Engineer: How does a small protein grip a site where exposed hydrophobic side chains, many on loops, lie among charged and polar groups? The target is a head-tail adaptor protein from Stenotrophomonas.

Target sequence: MSAKNLRIKLFKPTTTRDDYGEEVEAFTEAGEVWAADEPLSLRSTSAVLGVGAGALNAPDLRWMTVRVNQDIQPGWRVARTTGRDADKQLLVIAVRASKSPLDMHLIARLQHG

Starting minibinder, 83 residues: SKAESLAKALQKAKDILNEPPKPGETDDEVAKRIVKEVGAENVKPKEILKAFKDARKEFKNISDTLFKSLVAIFYEGLKLLSQ

Folding the sequences together gives this model.
Amino acid sequence: MSAKNLRIKLFKPTTTRDDYGEEVEAFTEAGEVWAADEPLSLRSTSAVLGVGAGALNAPDLRWMTVRVNQDIQPGWRVARTTGRDADKQLLVIAVRASKSPLDMHLIARLQHG
Amino acid sequence: SKAESLAKALQKAKDILNEPPKPGETDDEVAKRIVKEVGAENVKPKEILKAFKDARKEFKNISDTLFKSLVAIFYEGLKLLSQ
């Protein structure tokens, strides 16, 4: 089990209106947590169930491990705070249970815009 | 009183789970520390589930996932402390 040596920022989706009255999605920072971060490609097929057939070869997909958190869910975004890709947002596309009762896993996809 | 003490215990457990990782501290050590810091090291395992159900009813909207995790952490911590 990888050590949780990386801090990630959490972003909660919120709905606002633009100047034309149309609803737009915004993201509000909702704190930071400690995480382990690794490529999803290192996980078994069962871990990727429900995220698509090509997930094992998608380098933009991350398998992140955090302590249990009741707020994070699909649709949230996270950003690493250090490293080459610091502050780039990733979309949480799935949350998975861990064997450890202290932890849960996030499947997150790098967003380019 | 009892419900207030249980709510404080749940909040302390959440706070410990959110602490920065300590070098060399394993998940087993975290579970044991949670039980000790909330003062529950002498609680019988079957009393933990009832106490958490009572606290959940009275103080806050705890998701099923978080509730099950906290119960499991306390059971594991108590088991480890008995060894």

Analyst: The structures and binding effects are all computed, not measured, and may be mistaken. At the start, binder L17, V30 and I73 gather around target L102, while binder A72 and I73 meet target P101. Binder L66 and S69 cover target V68, and loop prolines P20 and P21 rest against target W34. Binder D27 and S63 supply polar contacts.

Engineer: Would D27S be a step backward for this binder?

Analyst: Yes, predicted binding worsens greatly. In helix 2, binder D27 forms a salt bridge with target R67, hydrogen-bonds to S100 and touches L102, despite the target's like-charged D103 nearby. The serine variant has no reliable pose. Losing aspartate's charge and reach probably outweighs any relief from repulsion.

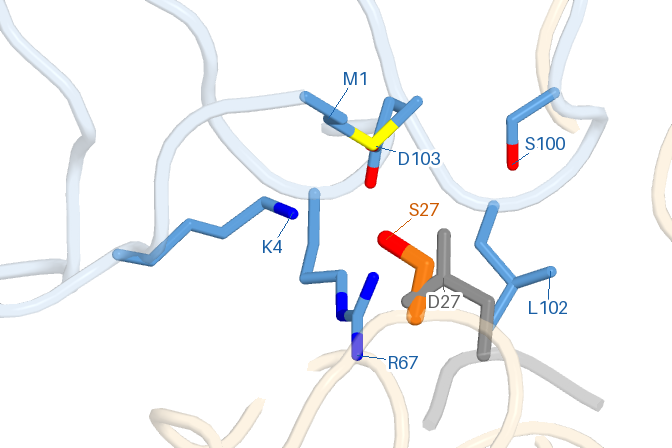
D27S overlaid on the earlier pose, with the old side chain gray, the new one orange and target residues, including R67, S100, L102 and D103, blue. The close-ups each come from a single predicted structure, whose polar contacts are dashed; only those that persist from model to model count as bonds in the text.

Engineer: Rank I73A against the current lead: which binds more strongly?

Analyst: The lead, still the starting design, by a wide predicted margin. Binder I73 reaches from helix 4 to target P101 and L102. With alanine, the binder's placement becomes uncertain, plausibly because a methyl group covers too little of that nonpolar patch.

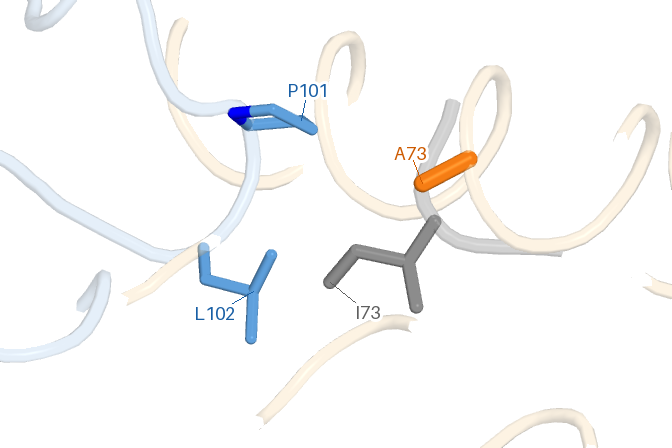
I73A overlaid on the earlier pose, beside target P101 and L102.

Engineer: Does P20V compromise recognition of the target?

Analyst: Yes, recognition is predicted to suffer. Binder P20 lays its ring against target W34, and the valine variant finds no dependable arrangement. Valine is also nonpolar, so proline's shape or its restraint of the loop may be what matters.

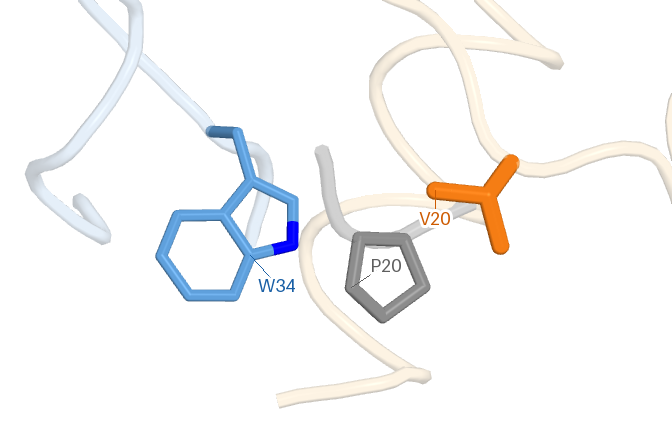
P20V overlaid on the earlier pose, beside target W34.

Engineer: Is A40I likely to strengthen binding?

Analyst: Yes, the predicted gain is large, and this becomes the current lead. Neither residue at this loop position makes lasting contact with the target. Elsewhere, binder L17 gains packing against target R67, and binder N18 gains hydrogen bonds to target R7 and the E32 backbone. Binder S63 loses its backbone hydrogen bond to target Q70. Isoleucine may adjust the binder's own packing, but the contacts do not establish the cause.

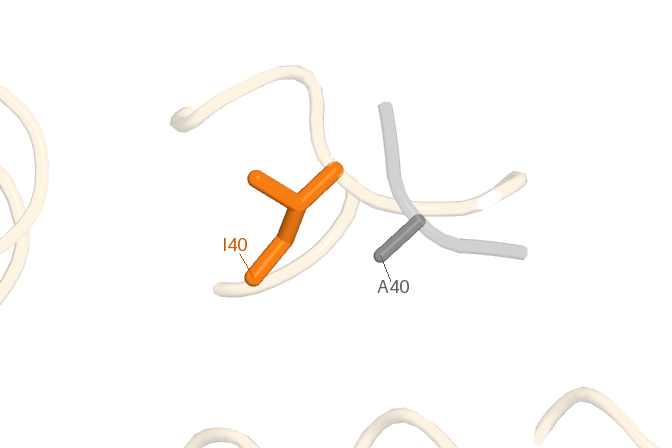
A40I, with no target residue close enough to be drawn.

Engineer: Will the target be bound less tightly after V30L?

Analyst: Yes, far less tightly, according to the prediction. Binder V30, in helix 2, sits against target L102, whereas the leucine variant cannot be placed with confidence. The fit may be too snug for a longer side chain.

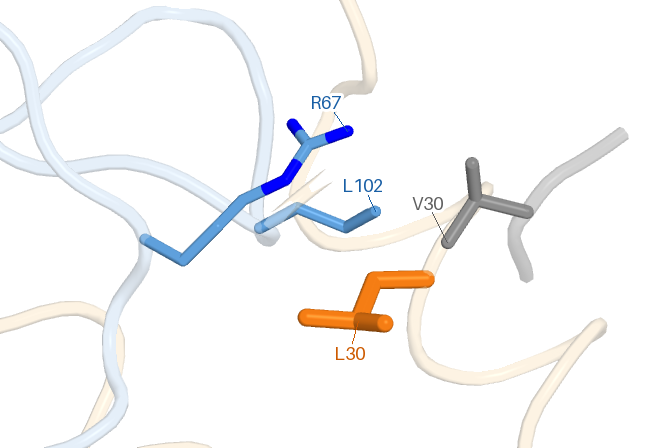
V30L overlaid on the earlier pose, near target R67 and L102.

Engineer: Would A31Y set the binder back?

Analyst: Yes, modelled binding worsens sharply. Binder A31, in helix 2, only grazes target L102. Tyrosine packs against target P101 and L102, and binder L66 picks up target V68. However, binder N18 loses its hydrogen bonds, and binder S63 loses the one it makes to target D71 in the current lead. The rigid ring may shift the binder unfavorably.

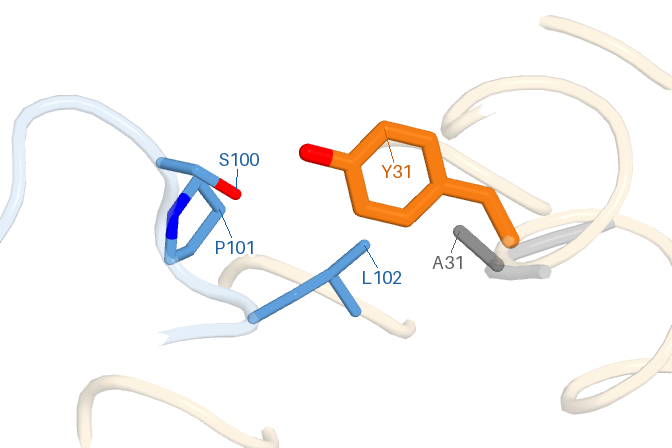
A31Y beside target S100, P101 and L102.

Engineer: Which binds more strongly, I73L or the current lead?

Analyst: The lead is predicted to be much stronger. Here binder I73 contacts target L102, and leucine leaves the pose unresolved. The two side chains are the same size, so, taken with the alanine trial, this suggests that both bulk and branching matter.

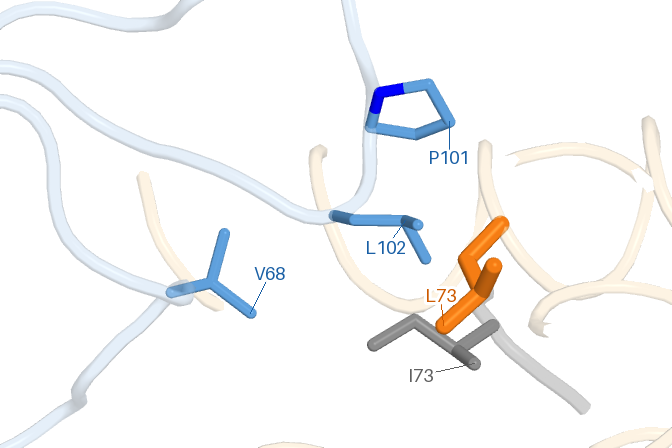
I73L near target V68, P101 and L102.

Engineer: Does S63V compromise recognition?

Analyst: Yes, the predicted damage is severe. Binder S63, in a loop, hydrogen-bonds to target D71, and no convincing complex emerges with valine. Trading a small hydroxyl-bearing side chain for a branched hydrocarbon probably suits that acidic neighbor poorly.

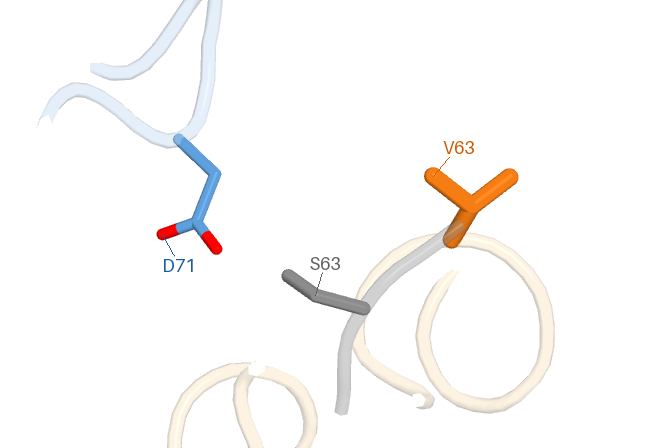
S63V overlaid on the earlier pose, beside target D71.

Engineer: Is D27E likely to strengthen binding?

Analyst: No, it is expected to weaken it greatly. Glutamate keeps the charge that binder D27 offers target R67, yet the variant has no trustworthy pose. Since serine also fares badly, aspartate's exact reach among target R67, S100 and D103 may be important.

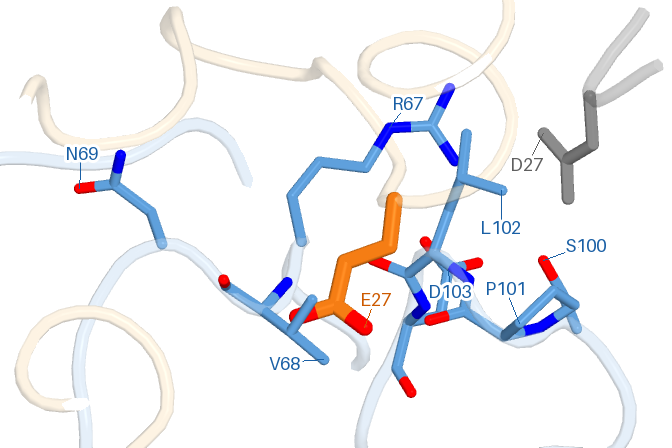
D27E overlaid on the earlier pose, near target R67, S100, L102 and D103.

Engineer: Will the target be held less tightly after L17A?

Analyst: Yes, the computed hold is much looser. From helix 1, binder L17 lies against target R67 and L102. Alanine is probably too short to span them, and the binding arrangement becomes uncertain.

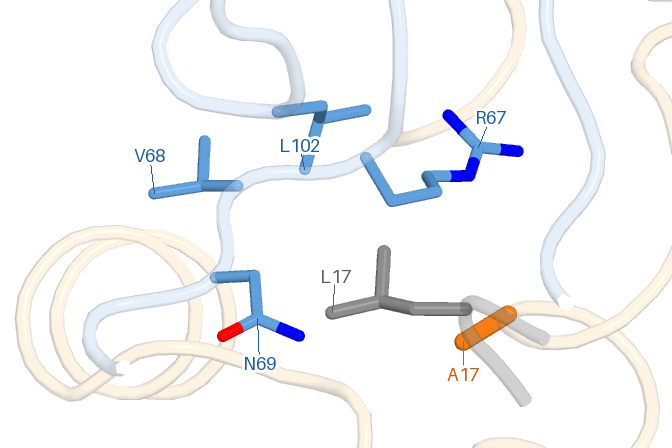
L17A near target R67, V68, N69 and L102.

Engineer: Would K14Q be a step backward?

Analyst: Yes, predicted binding worsens. Binder K14, in helix 1, just brushes target N69, and glutamine keeps no consistent contact. Binder N18 also loses its hydrogen bonds to target R7 and E32, so the effect may be indirect.

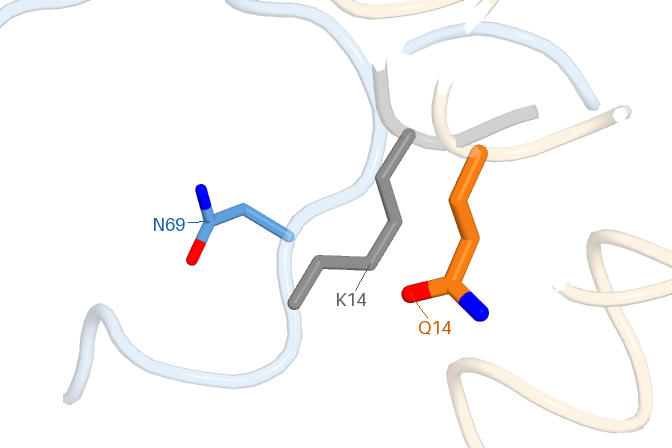
K14Q beside target N69.

Engineer: Rank A31K against the current lead: which binds more strongly?

Analyst: The variant is predicted to be stronger, so A31K joins A40I in the current lead. Where alanine hardly reaches target L102, lysine packs against both P101 and L102. Binder N61 and S63 gain backbone hydrogen bonds to target Q70, and binder L66 meets target V68. The binder's N18 hydrogen bonds disappear, as does the one from D27 to target S100.

Tyrosine reaches the same patch and also loses the N18 bonds, so neither change explains the difference. Lysine's slender, flexible chain may cover the patch while letting the binder settle against target Q70.

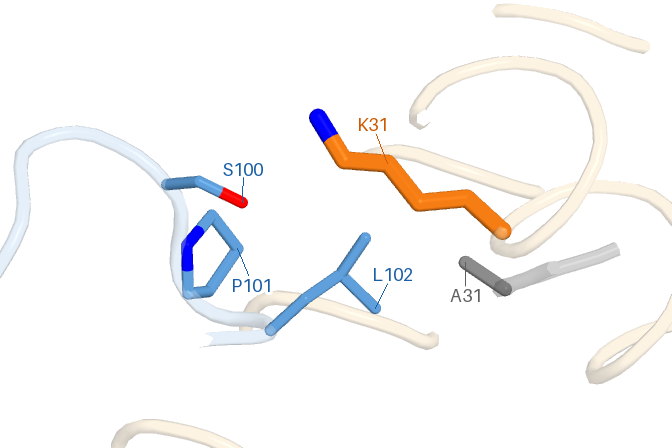
A31K beside target S100, P101 and L102.

Engineer: Does L17T compromise recognition?

Analyst: Yes, modelled recognition declines. Binder L17 now rests on target R67. Threonine keeps that contact and adds a hydrogen bond to the backbone of target V68, but binder P21 loses target K4. As with alanine, a smaller side chain seems a poor replacement for leucine's nonpolar bulk.

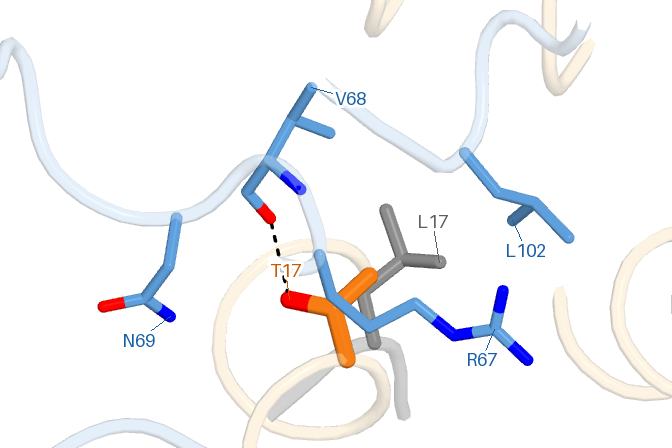
L17T near target R67, V68, N69 and L102.

Engineer: Is P21K likely to strengthen binding?

Analyst: No, a large weakening is predicted. The binder's loop residue P21 nestles against target K4 and W34. Lysine holds neither, and binder L17 loses target R67. A looser loop could be responsible, as could positive charge near target K4 and R67.

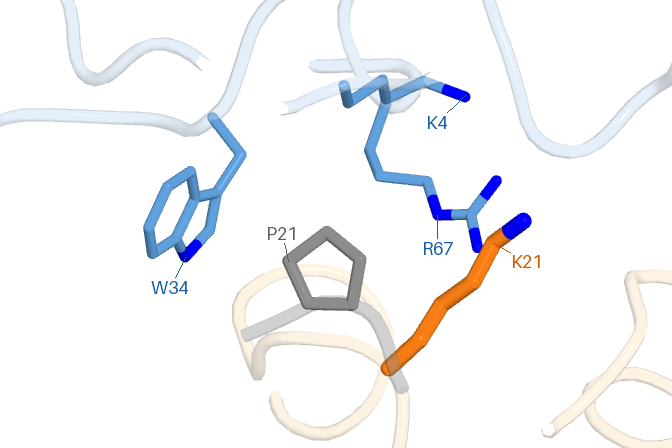
P21K near target K4, W34 and R67.

Engineer: Will the target be bound less tightly after P21L?

Analyst: Yes, far less tightly in the prediction. Leucine keeps target W34 but exchanges K4 for R67, which binder L17 again loses. With charged and nonpolar substitutions both faring badly, proline's compact ring and backbone constraint look like the common requirement.

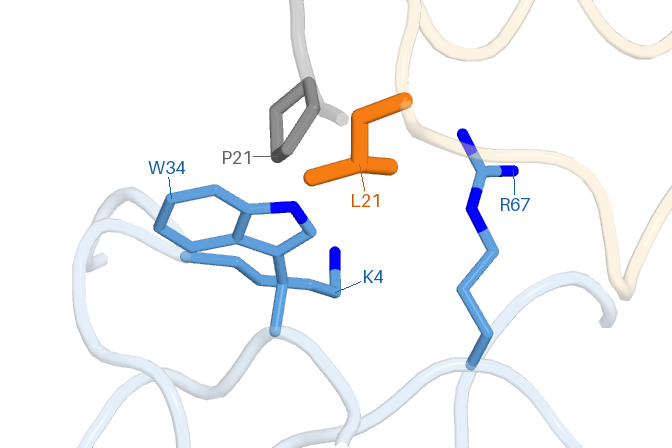
P21L near target K4, W34 and R67.

Engineer: With A40I/A31K in place, would I73A be a step backward?

Analyst: Yes, predicted binding again worsens greatly. Binder I73 covers target P101 and L102, whereas alanine only skims P101. The need for bulk here apparently persists in this background.

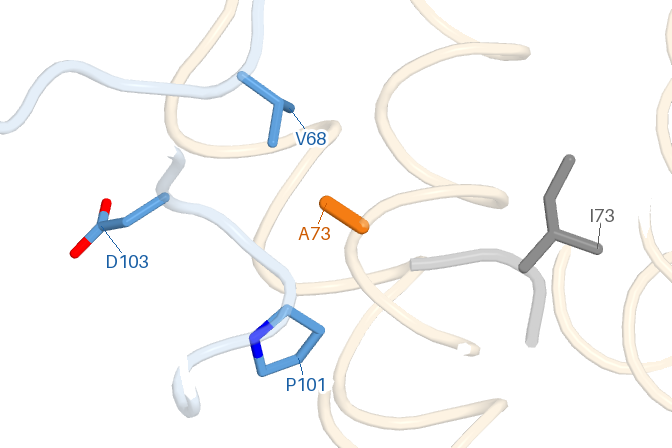
I73A with the old binder overlaid on the new pose, near target V68, P101 and D103.

Engineer: Which design comes out best overall?

Analyst: A40I/A31K, which has a confidently modelled interface and is predicted to bind far better than the start.

Final sequence: SKAESLAKALQKAKDILNEPPKPGETDDEVKKRIVKEVGIENVKPKEILKAFKDARKEFKNISDTLFKSLVAIFYEGLKLLSQ

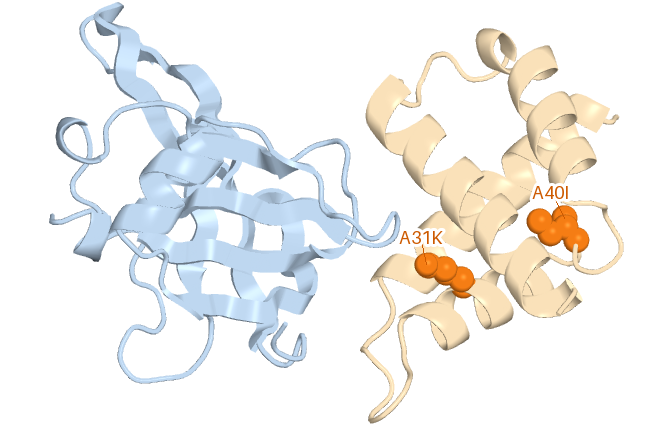
The final complex, with the target pale blue, the binder pale orange and the A40I/A31K side chains as orange spheres.

Engineer: What does this target want from a binder?

Analyst: The predictions favor closely fitted cover over target P101 and L102, from valine at binder position 30, isoleucine at 73 and flexible lysine at 31. They favor prolines at binder positions 20 and 21 against target W34, and leucine at 17 against target R67. Binder L66, S69, A72 and E76 add packing, though no trial tests them.

Among the binder's polar residues, they favor serine at 63, whose backbone bonds to target Q70, and aspartate at 27. In the final model, that aspartate touches target L102 without its earlier salt bridge, so its role there is less certain. Binder I40 and K14 are also preferred, despite little or no direct contact.

The predictions argue against shrinking the hydrophobic anchors, replacing the prolines or putting tyrosine at 31. They also warn against assuming that a similar side chain is interchangeable, or that an added contact means a better design.